Researcher: The target is the HTH gntR-type domain-containing protein from Streptomyces hundungensis, possibly just one domain of it: MTPVTKRVRQRIVRGVWPAGTRLFLAPTARDLGLPMRDVKEAFIVLSREGLLTPARSSDAFRSWVVAVRDRAPAP

The starting nanobody, numbered sequentially along the chain, is: QVQLVESGGALVQPGGSLRLSCAASGFTSSMGIVRWYRQAPGKEREWVAGMIVRGNFISYEDSVKGRFTISRDDARNTVYLQMNSLKPEDTAVYYCNVGYNRDYWGQGTQVTVSS

Predicted complex (target, then binder):
């Protein structure tokens, strides 16, 4: 796991970004002081782990939502 | 419906131990972020410990490292906070938090550490 992925995961686990928070690649990379390509890779890794969900966006950059992908069970 | 119920809070002497429980219902996924927060009188709520269940990634606030241990019983959807070497400054209401499709909160359990 890369140091960038660890930093992003730490923010999520600490609740700096609660569930439902939308993260945009460029502003997030700027706020962390990290290259966008490294932050994008971290987002992809964390999406595979279910911590982020890629969301559609009308701008040039994708966004990710902090969320667990599964819903509550049916009755 | 998602529900979180904390238990295990008590009055203990300094140096004592407690185990807090957070029983979660309404979740079926092995995915999620579980956290413990605490709020002392007159202070803002602070993060204490967190766990990303799927990756078994665990993190602690610096002042509790080595004294507190977060754990989970996956079969029962229950999260624990084992608190050892308790100090008066650990006195607070402790809250369980689960990050799922949104943040869910329990109602809290009171821990009082007093000589």
């Amino acid at each position: 796991m890369t140091p960038v992925t660890k930093r992003v995961r730490q923010r999520i686990v600490r609740g700096v970004w609660p569930a439902g928070t939308r993260l945009f690649l460029a502003p997030t990379a700027r706020d962390l002081g990290l290259p966008m390509r490294d932050v994008k890779e971290a987002f992809i890794v964390l999406s595979r782990e279910g911590l982020l969900t890629p969301a559609r966006s009308s701008d040039a950059f994708r966004s990710w939502v902090v969320a667990v992908r599964d819903r509550a069970p049916a009755p | 419906q998602v529900q979180l119920v904390e238990s295990g809070g008590a009055l203990v002497q300094p140096g004592g131990s407690l185990r807090l429980s957070c029983a979660a219902s309404g979740f079926t996924s092995s995915m999620g972020i579980v956290r413990w927060y605490r709020q002392a009188p007159g202070k803002e709520r602070e993060w204490v410990a967190g766990m990303i269940v799927r990756g078994n990634f665990i993190s602690y606030e610096d002042s509790v490292k080595g004294r507190f241990t977060i754990s989970r019983d996956d079969a029962r959807n229950t999260v624990y906070l084992q608190m050892n070497s308790l100090k008066p400054e650990d006195t607070a209401v402790y809250y369980c938090n689960v990050g799922y499709n949104r943040d869910y909160w329990g109602q809290g359990t009171q821990v009082t550490v007093s000589s």

Modeller: All structures and outcomes here are predictions, not measurements, and real binding may differ.

Researcher: Could the binder mutation G26->N weaken the interaction with the target?

Modeller: Unlikely; predicted binding stays similar, so the starting nanobody remains the working design. This CDR1 glycine only grazes target P73, and asparagine finds no lasting partner. Contacts shift elsewhere, with binder R54 gaining target R71 and binder I33 losing target I12 and L51.

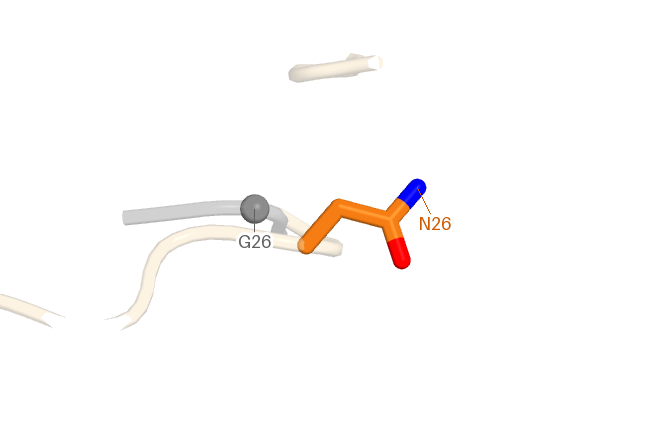
G26->N, with the old binder overlaid on the new pose and no target residue near enough to draw; close-ups show old side chains gray, new ones orange and target residues blue. Only one of the repeated predictions is pictured each time, with dashes for its possible hydrogen bonds; the discussion ignores those that don't recur across predictions.

Researcher: What's the effect of G50->L/Y100->P?

Modeller: Negative, and strongly so: the prediction finds no reliable binding arrangement. Y100 in CDR3 makes a backbone hydrogen bond with target V68, and proline lacks the amide hydrogen such pairing may need. Leucine could also crowd CDR2, where G50 brushes target V13. Either could be responsible.

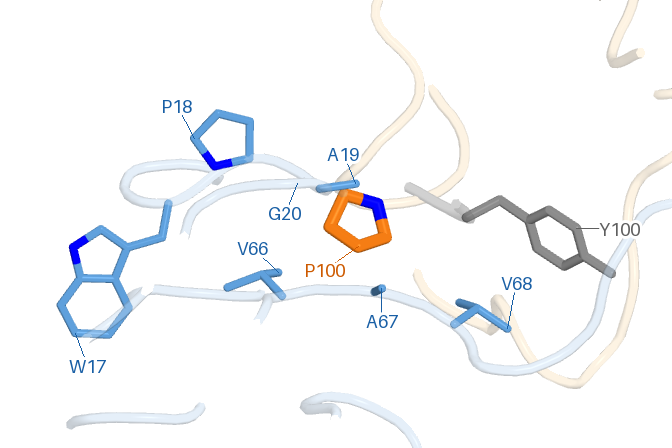
Y100->P overlaid on the earlier design's pose, near target A19, A67 and V68.

Researcher: Imagine a variant differing only by S30->G. How would its affinity compare?

Modeller: Predicted affinity is higher, and this becomes the working design. The CDR1 serine has no stable contact, whereas glycine hydrogen-bonds through its backbone to target D70. Its flexibility may let the loop approach that carboxylate, although binder I33 loses target V13.

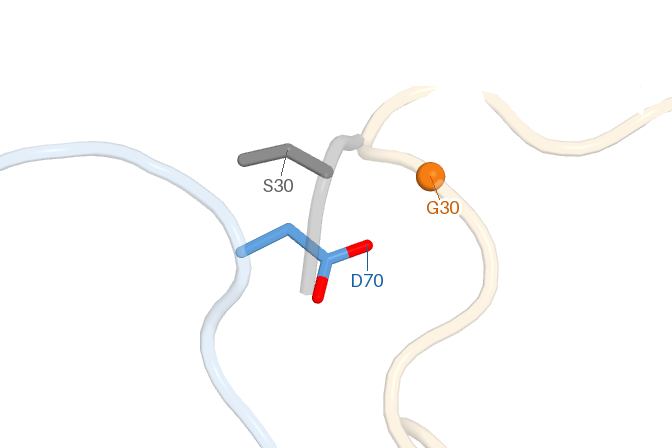
S30->G beside target D70, with the old binder overlaid on the new pose.

Researcher: Can I order Y100->D without worrying about losing binding?

Modeller: No, predicted binding drops. The backbone bond to target V68 survives, but binder D103 loses its bond to target A19, and binder R35 stops packing against target V13. A carboxylate may be unwelcome beside the nonpolar A19 and V68.

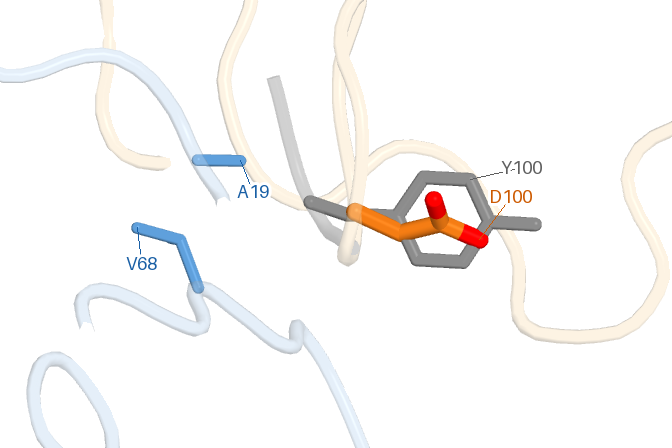
Y100->D with target A19 and V68.

Researcher: Could S29->T/F57->Y/S59->L/Y100->L weaken the interaction?

Modeller: Unlikely; it is predicted to strengthen it, and all four mutations enter the working design. In CDR2, L59 trades serine's hydrogen bond to target Q10 for packing against Q10 and R14, while Y57 keeps phenylalanine's contacts with target R9 and V13. T29 in CDR1 rests more fully on target D70, and L100 preserves the backbone bond. Added nonpolar contact plausibly helps, but no single mutation can take the credit.

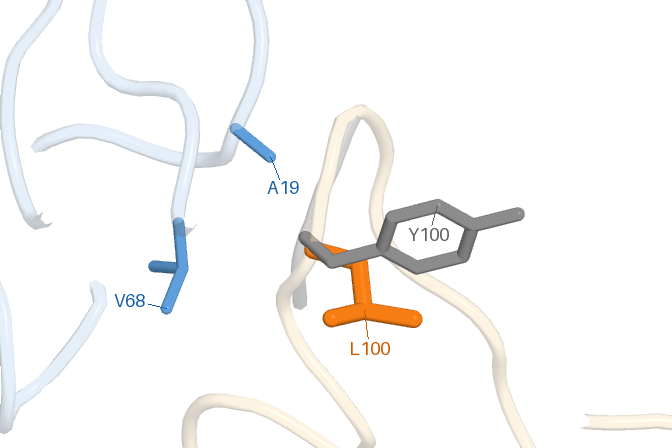
Y100->L with target A19 and V68.

Researcher: What does I33->V/L59->F/L100->F/N101->D do?

Modeller: Negative, in the prediction. In CDR1, the shorter V33 touches target V13 instead of L51 and V68. F59 swaps target R14 for K6 and V13, F100 adds target R69, and D101 in CDR3 loses a light touch on V68. Binder Y57 gains a hydrogen bond to target R9 but leaves V13. The cause is unclear among so many shifts, and the variant is dropped.

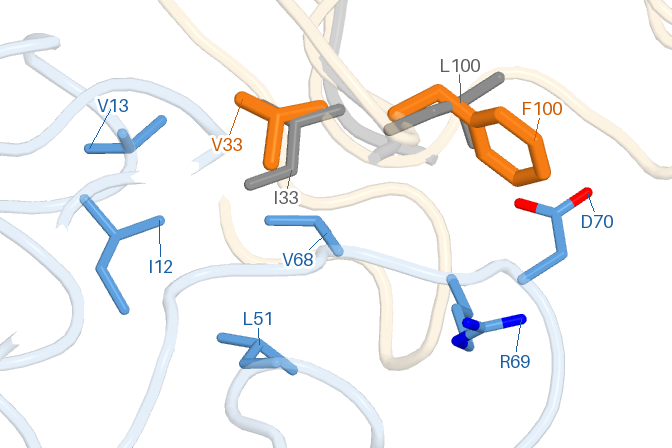
L100->F and I33->V with target V13, L51, V68 and R69.

Researcher: How would affinity compare with only G55->I changed?

Modeller: It is expected to be comparable, and glycine stays. This CDR2 position has no lasting contact, and isoleucine merely skims target R9, probably burying too little surface to matter. Binder I33 also loses target L51.

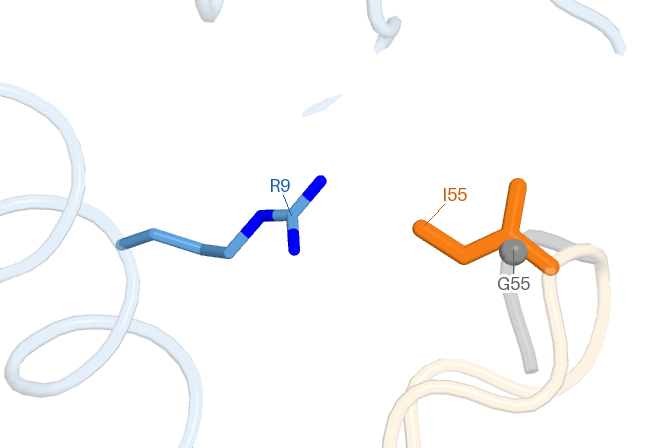
G55->I beside target R9.

Researcher: Is L59->I/G99->R safe to order?

Modeller: No, binding is predicted to fall. I59 keeps target Q10 and R14 and adds V13. In CDR3, where glycine only grazes target V68, R99 bonds to the target W17 backbone and packs against P18 and A19. However, binder R35 loses its hydrogen bonds to the target I12 and V13 backbone, and binder D103 loses P18. The new arginine may displace more valuable contacts, though it isn't tried alone.

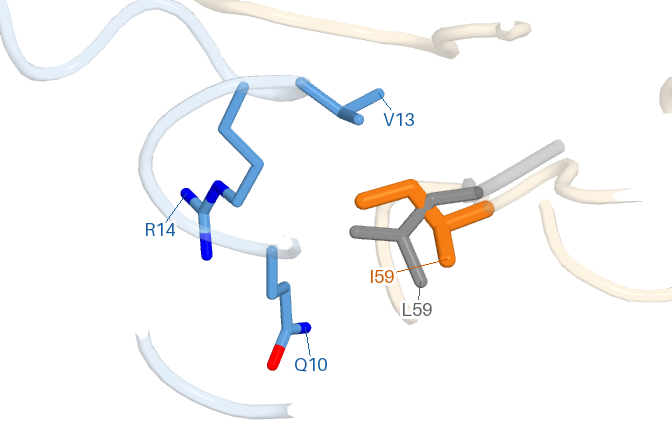
L59->I with target Q10, V13 and R14.

Researcher: Could G99->A weaken the interaction?

Modeller: Unlikely; the prediction is stronger binding, so alanine joins the working design. It adds just a faint contact with target A19, while binder T29 and R35 lose packing on target D70 and G15, respectively. The contacts hardly explain the gain; perhaps the methyl group fills a small gap or steadies CDR3.

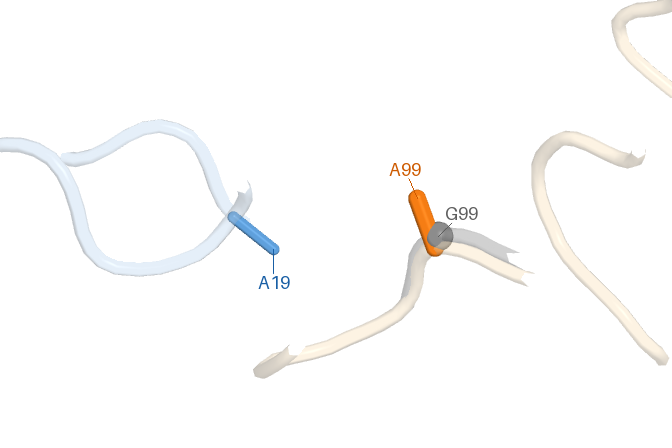
G99->A beside target A19.

Researcher: What's the verdict on M31->L/D103->E?

Modeller: Positive, as modelled, and both are carried forward. In CDR1, methionine only skims target D70, whereas L31 makes a backbone hydrogen bond to it. In CDR3, E103 keeps aspartate's packing on target P18 and bond to the A19 backbone, and adds packing on A19, perhaps through its longer reach. Either mutation could outweigh binder Y37's lost bond to the target R14 backbone.

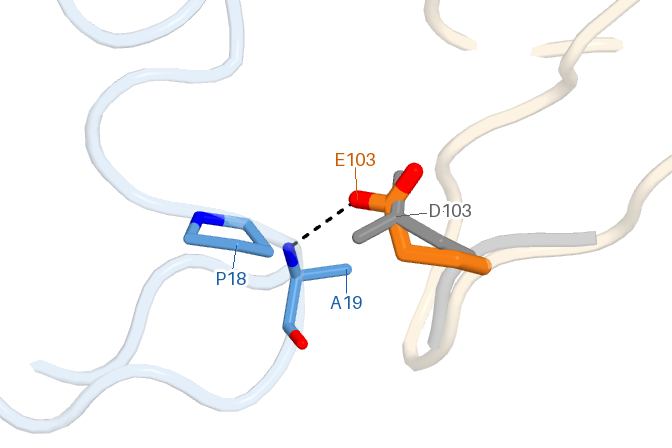
D103->E with target P18 and A19.

Researcher: Suppose the only difference is A99->W. How does affinity compare?

Modeller: Predicted affinity is far lower, with no dependable pose. Alanine sits lightly against target A19 and V68, in a space that probably accepts a methyl group but not an indole ring.

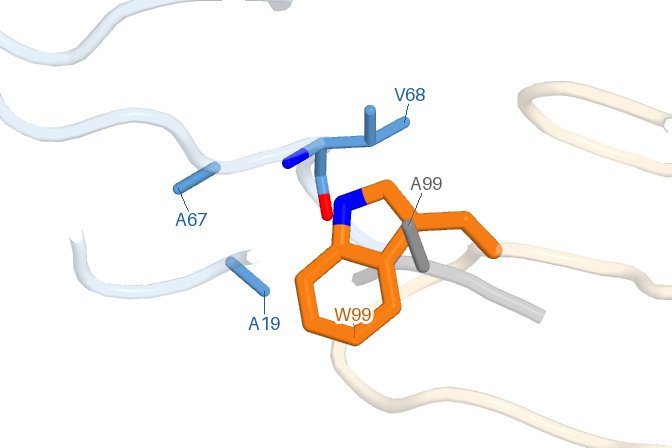
A99->W near target A19, A67 and V68.

Researcher: Can I order N101->T without losing binding?

Modeller: Yes, predicted binding holds steady, though the working design keeps asparagine. Both residues only brush target A19, G20, A67 and V68, so either small polar side chain seems adequate.

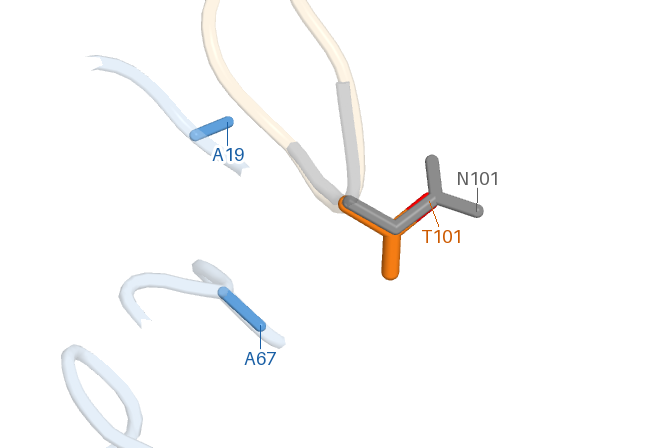
N101->T with target A19 and A67.

Researcher: Might E103->R weaken the interaction?

Modeller: Yes, it is predicted to weaken it greatly. Arginine still touches target P18 but loses both the packing and the hydrogen bond at A19. A carboxylate can accept a bond from a backbone amide, whereas arginine's side chain is a donor, which may explain the loss.

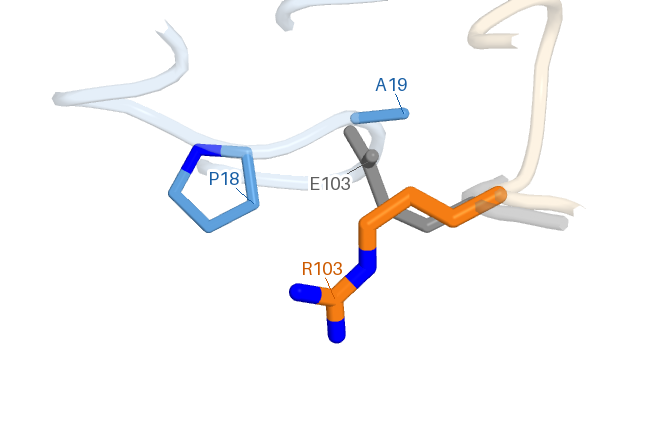
E103->R with target P18 and A19.

Researcher: And the effect of L59->S/L100->Y?

Modeller: Negative, by a large predicted margin. Both restore starting residues. S59 regains its hydrogen bond to target Q10 but gives up leucine's packing on Q10 and V13. Y100 keeps the backbone bond and adds packing on target V68 and P73, yet binder L31 loses its bond to target D70. The leucines appear better as a pair, even though tyrosine touches more.

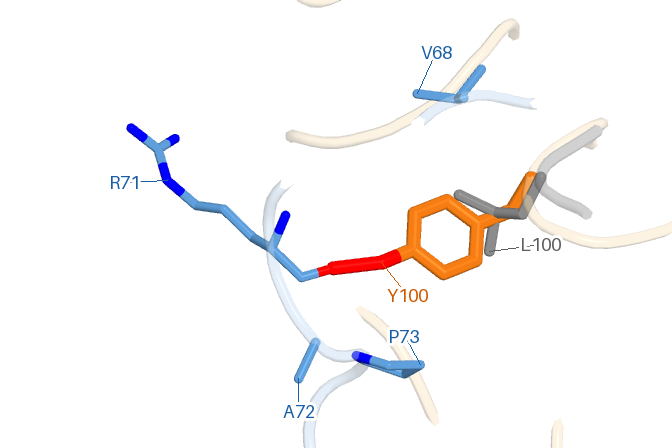
L100->Y with target V68, R71, A72 and P73.

Researcher: Picture the working design with just R35->M. How does it compare?

Modeller: Its modelled affinity is much lower. This CDR1 arginine hydrogen-bonds to the backbone of target I12 and V13, near a helix end where carbonyls are typically exposed. Methionine packs against target V13 and G15 but cannot donate those bonds, so packing seems a poor substitute.

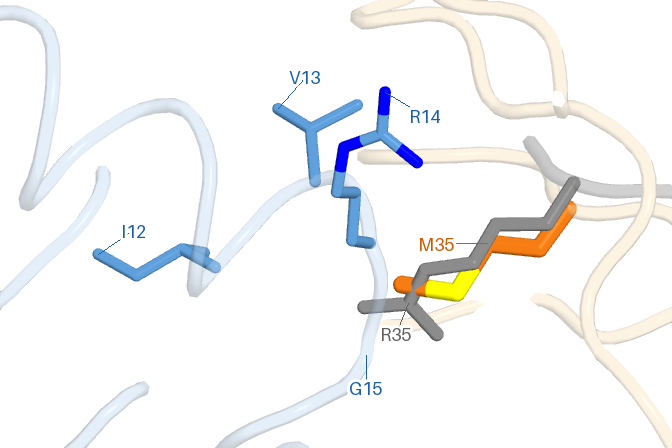
R35->M with target I12, V13, R14 and G15.

Researcher: Can I order G30->S/Y57->F/L59->S/N101->G without worry?

Modeller: No, expected binding drops sharply. S30 loses glycine's light contact with target D70, and binder L31 loses its bond there. F57 keeps target R9 and V13, while S59 again exchanges packing for a bond to target Q10. G101 takes over the backbone bond with target V68 from binder L100, suggesting that CDR3 slips. The blame can't be assigned to one mutation.

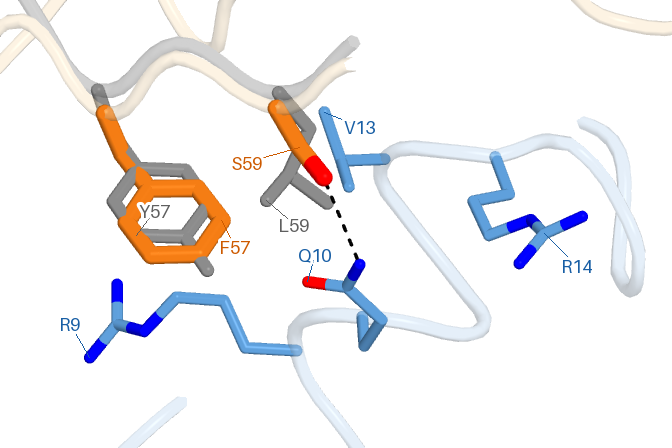
Y57->F and L59->S with target R9, Q10, V13 and R14.

Researcher: Could I33->F weaken the interaction?

Modeller: Yes, and the predicted loss is large. Isoleucine packs against target V68, and phenylalanine adds I12 and L51, but binder L31 loses its bond to target D70. The ring suits this hydrophobic patch chemically, yet its bulk may push CDR1 out of position.

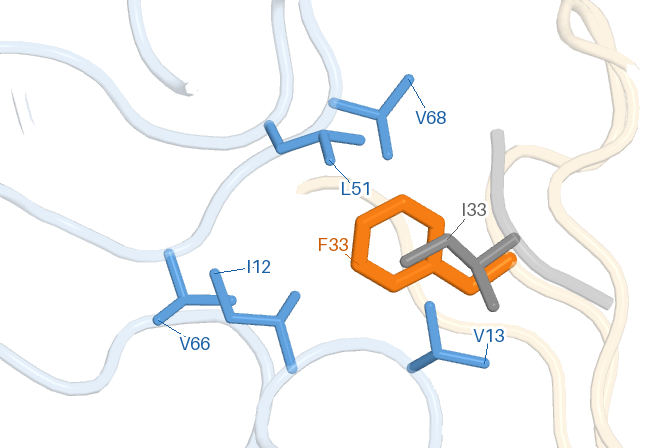
I33->F with target I12, L51 and V68.

Researcher: What about V53->N/L59->A/N101->Y/E103->I?

Modeller: Negative, heavily so, with no trustworthy pose predicted. V53 in CDR2 only grazes target D70 to begin with. Alanine shortens the side chain that covers target Q10 and V13, tyrosine adds bulk near target A19 and V68, and isoleucine removes the carboxylate at A19. Any of these might contribute.

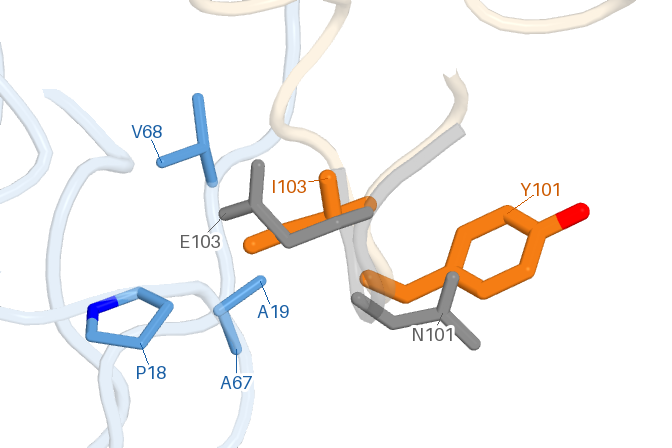
E103->I and N101->Y near target P18, A19, A67 and V68.

Researcher: Which design comes out best overall?

Modeller: The one carrying S29->T/S30->G/M31->L/F57->Y/S59->L/G99->A/Y100->L/D103->E, which has a confidently modelled interface and is predicted to bind far better than the start: QVQLVESGGALVQPGGSLRLSCAASGFTTGLGIVRWYRQAPGKEREWVAGMIVRGNYILYEDSVKGRFTISRDDARNTVYLQMNSLKPEDTAVYYCNVALNREYWGQGTQVTVSS

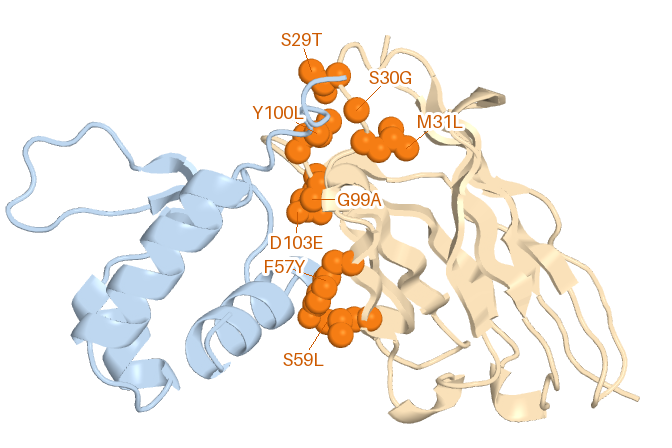
The final complex, with the target pale blue, the binder pale orange and side chains that differ from the start as orange spheres.

Researcher: What does this target want from a binder?

Modeller: The predictions favor hydrogen bonds to its backbone: from binder R35 to target I12 and V13, from an acidic residue at 103 to target A19, and from the main chain at 100 to target V68. They also favor glycine at binder 30, with the backbone of L31 and G32 meeting target D70. Binder R54 adds bonds to the target E49 and R71 backbone.

Around these, binder W47, I52, Y57 and L59 cover the target helix from R9 to R14, and binder I33 rests on target V68. Leucine is favored at 59 and 100, though only tried alongside other mutations, and alanine at 99. The predictions argue against large rings at 33 or 99, aspartate at 100, arginine at 103 and methionine at 35. Extra packing tends not to pay when an existing hydrogen bond is lost.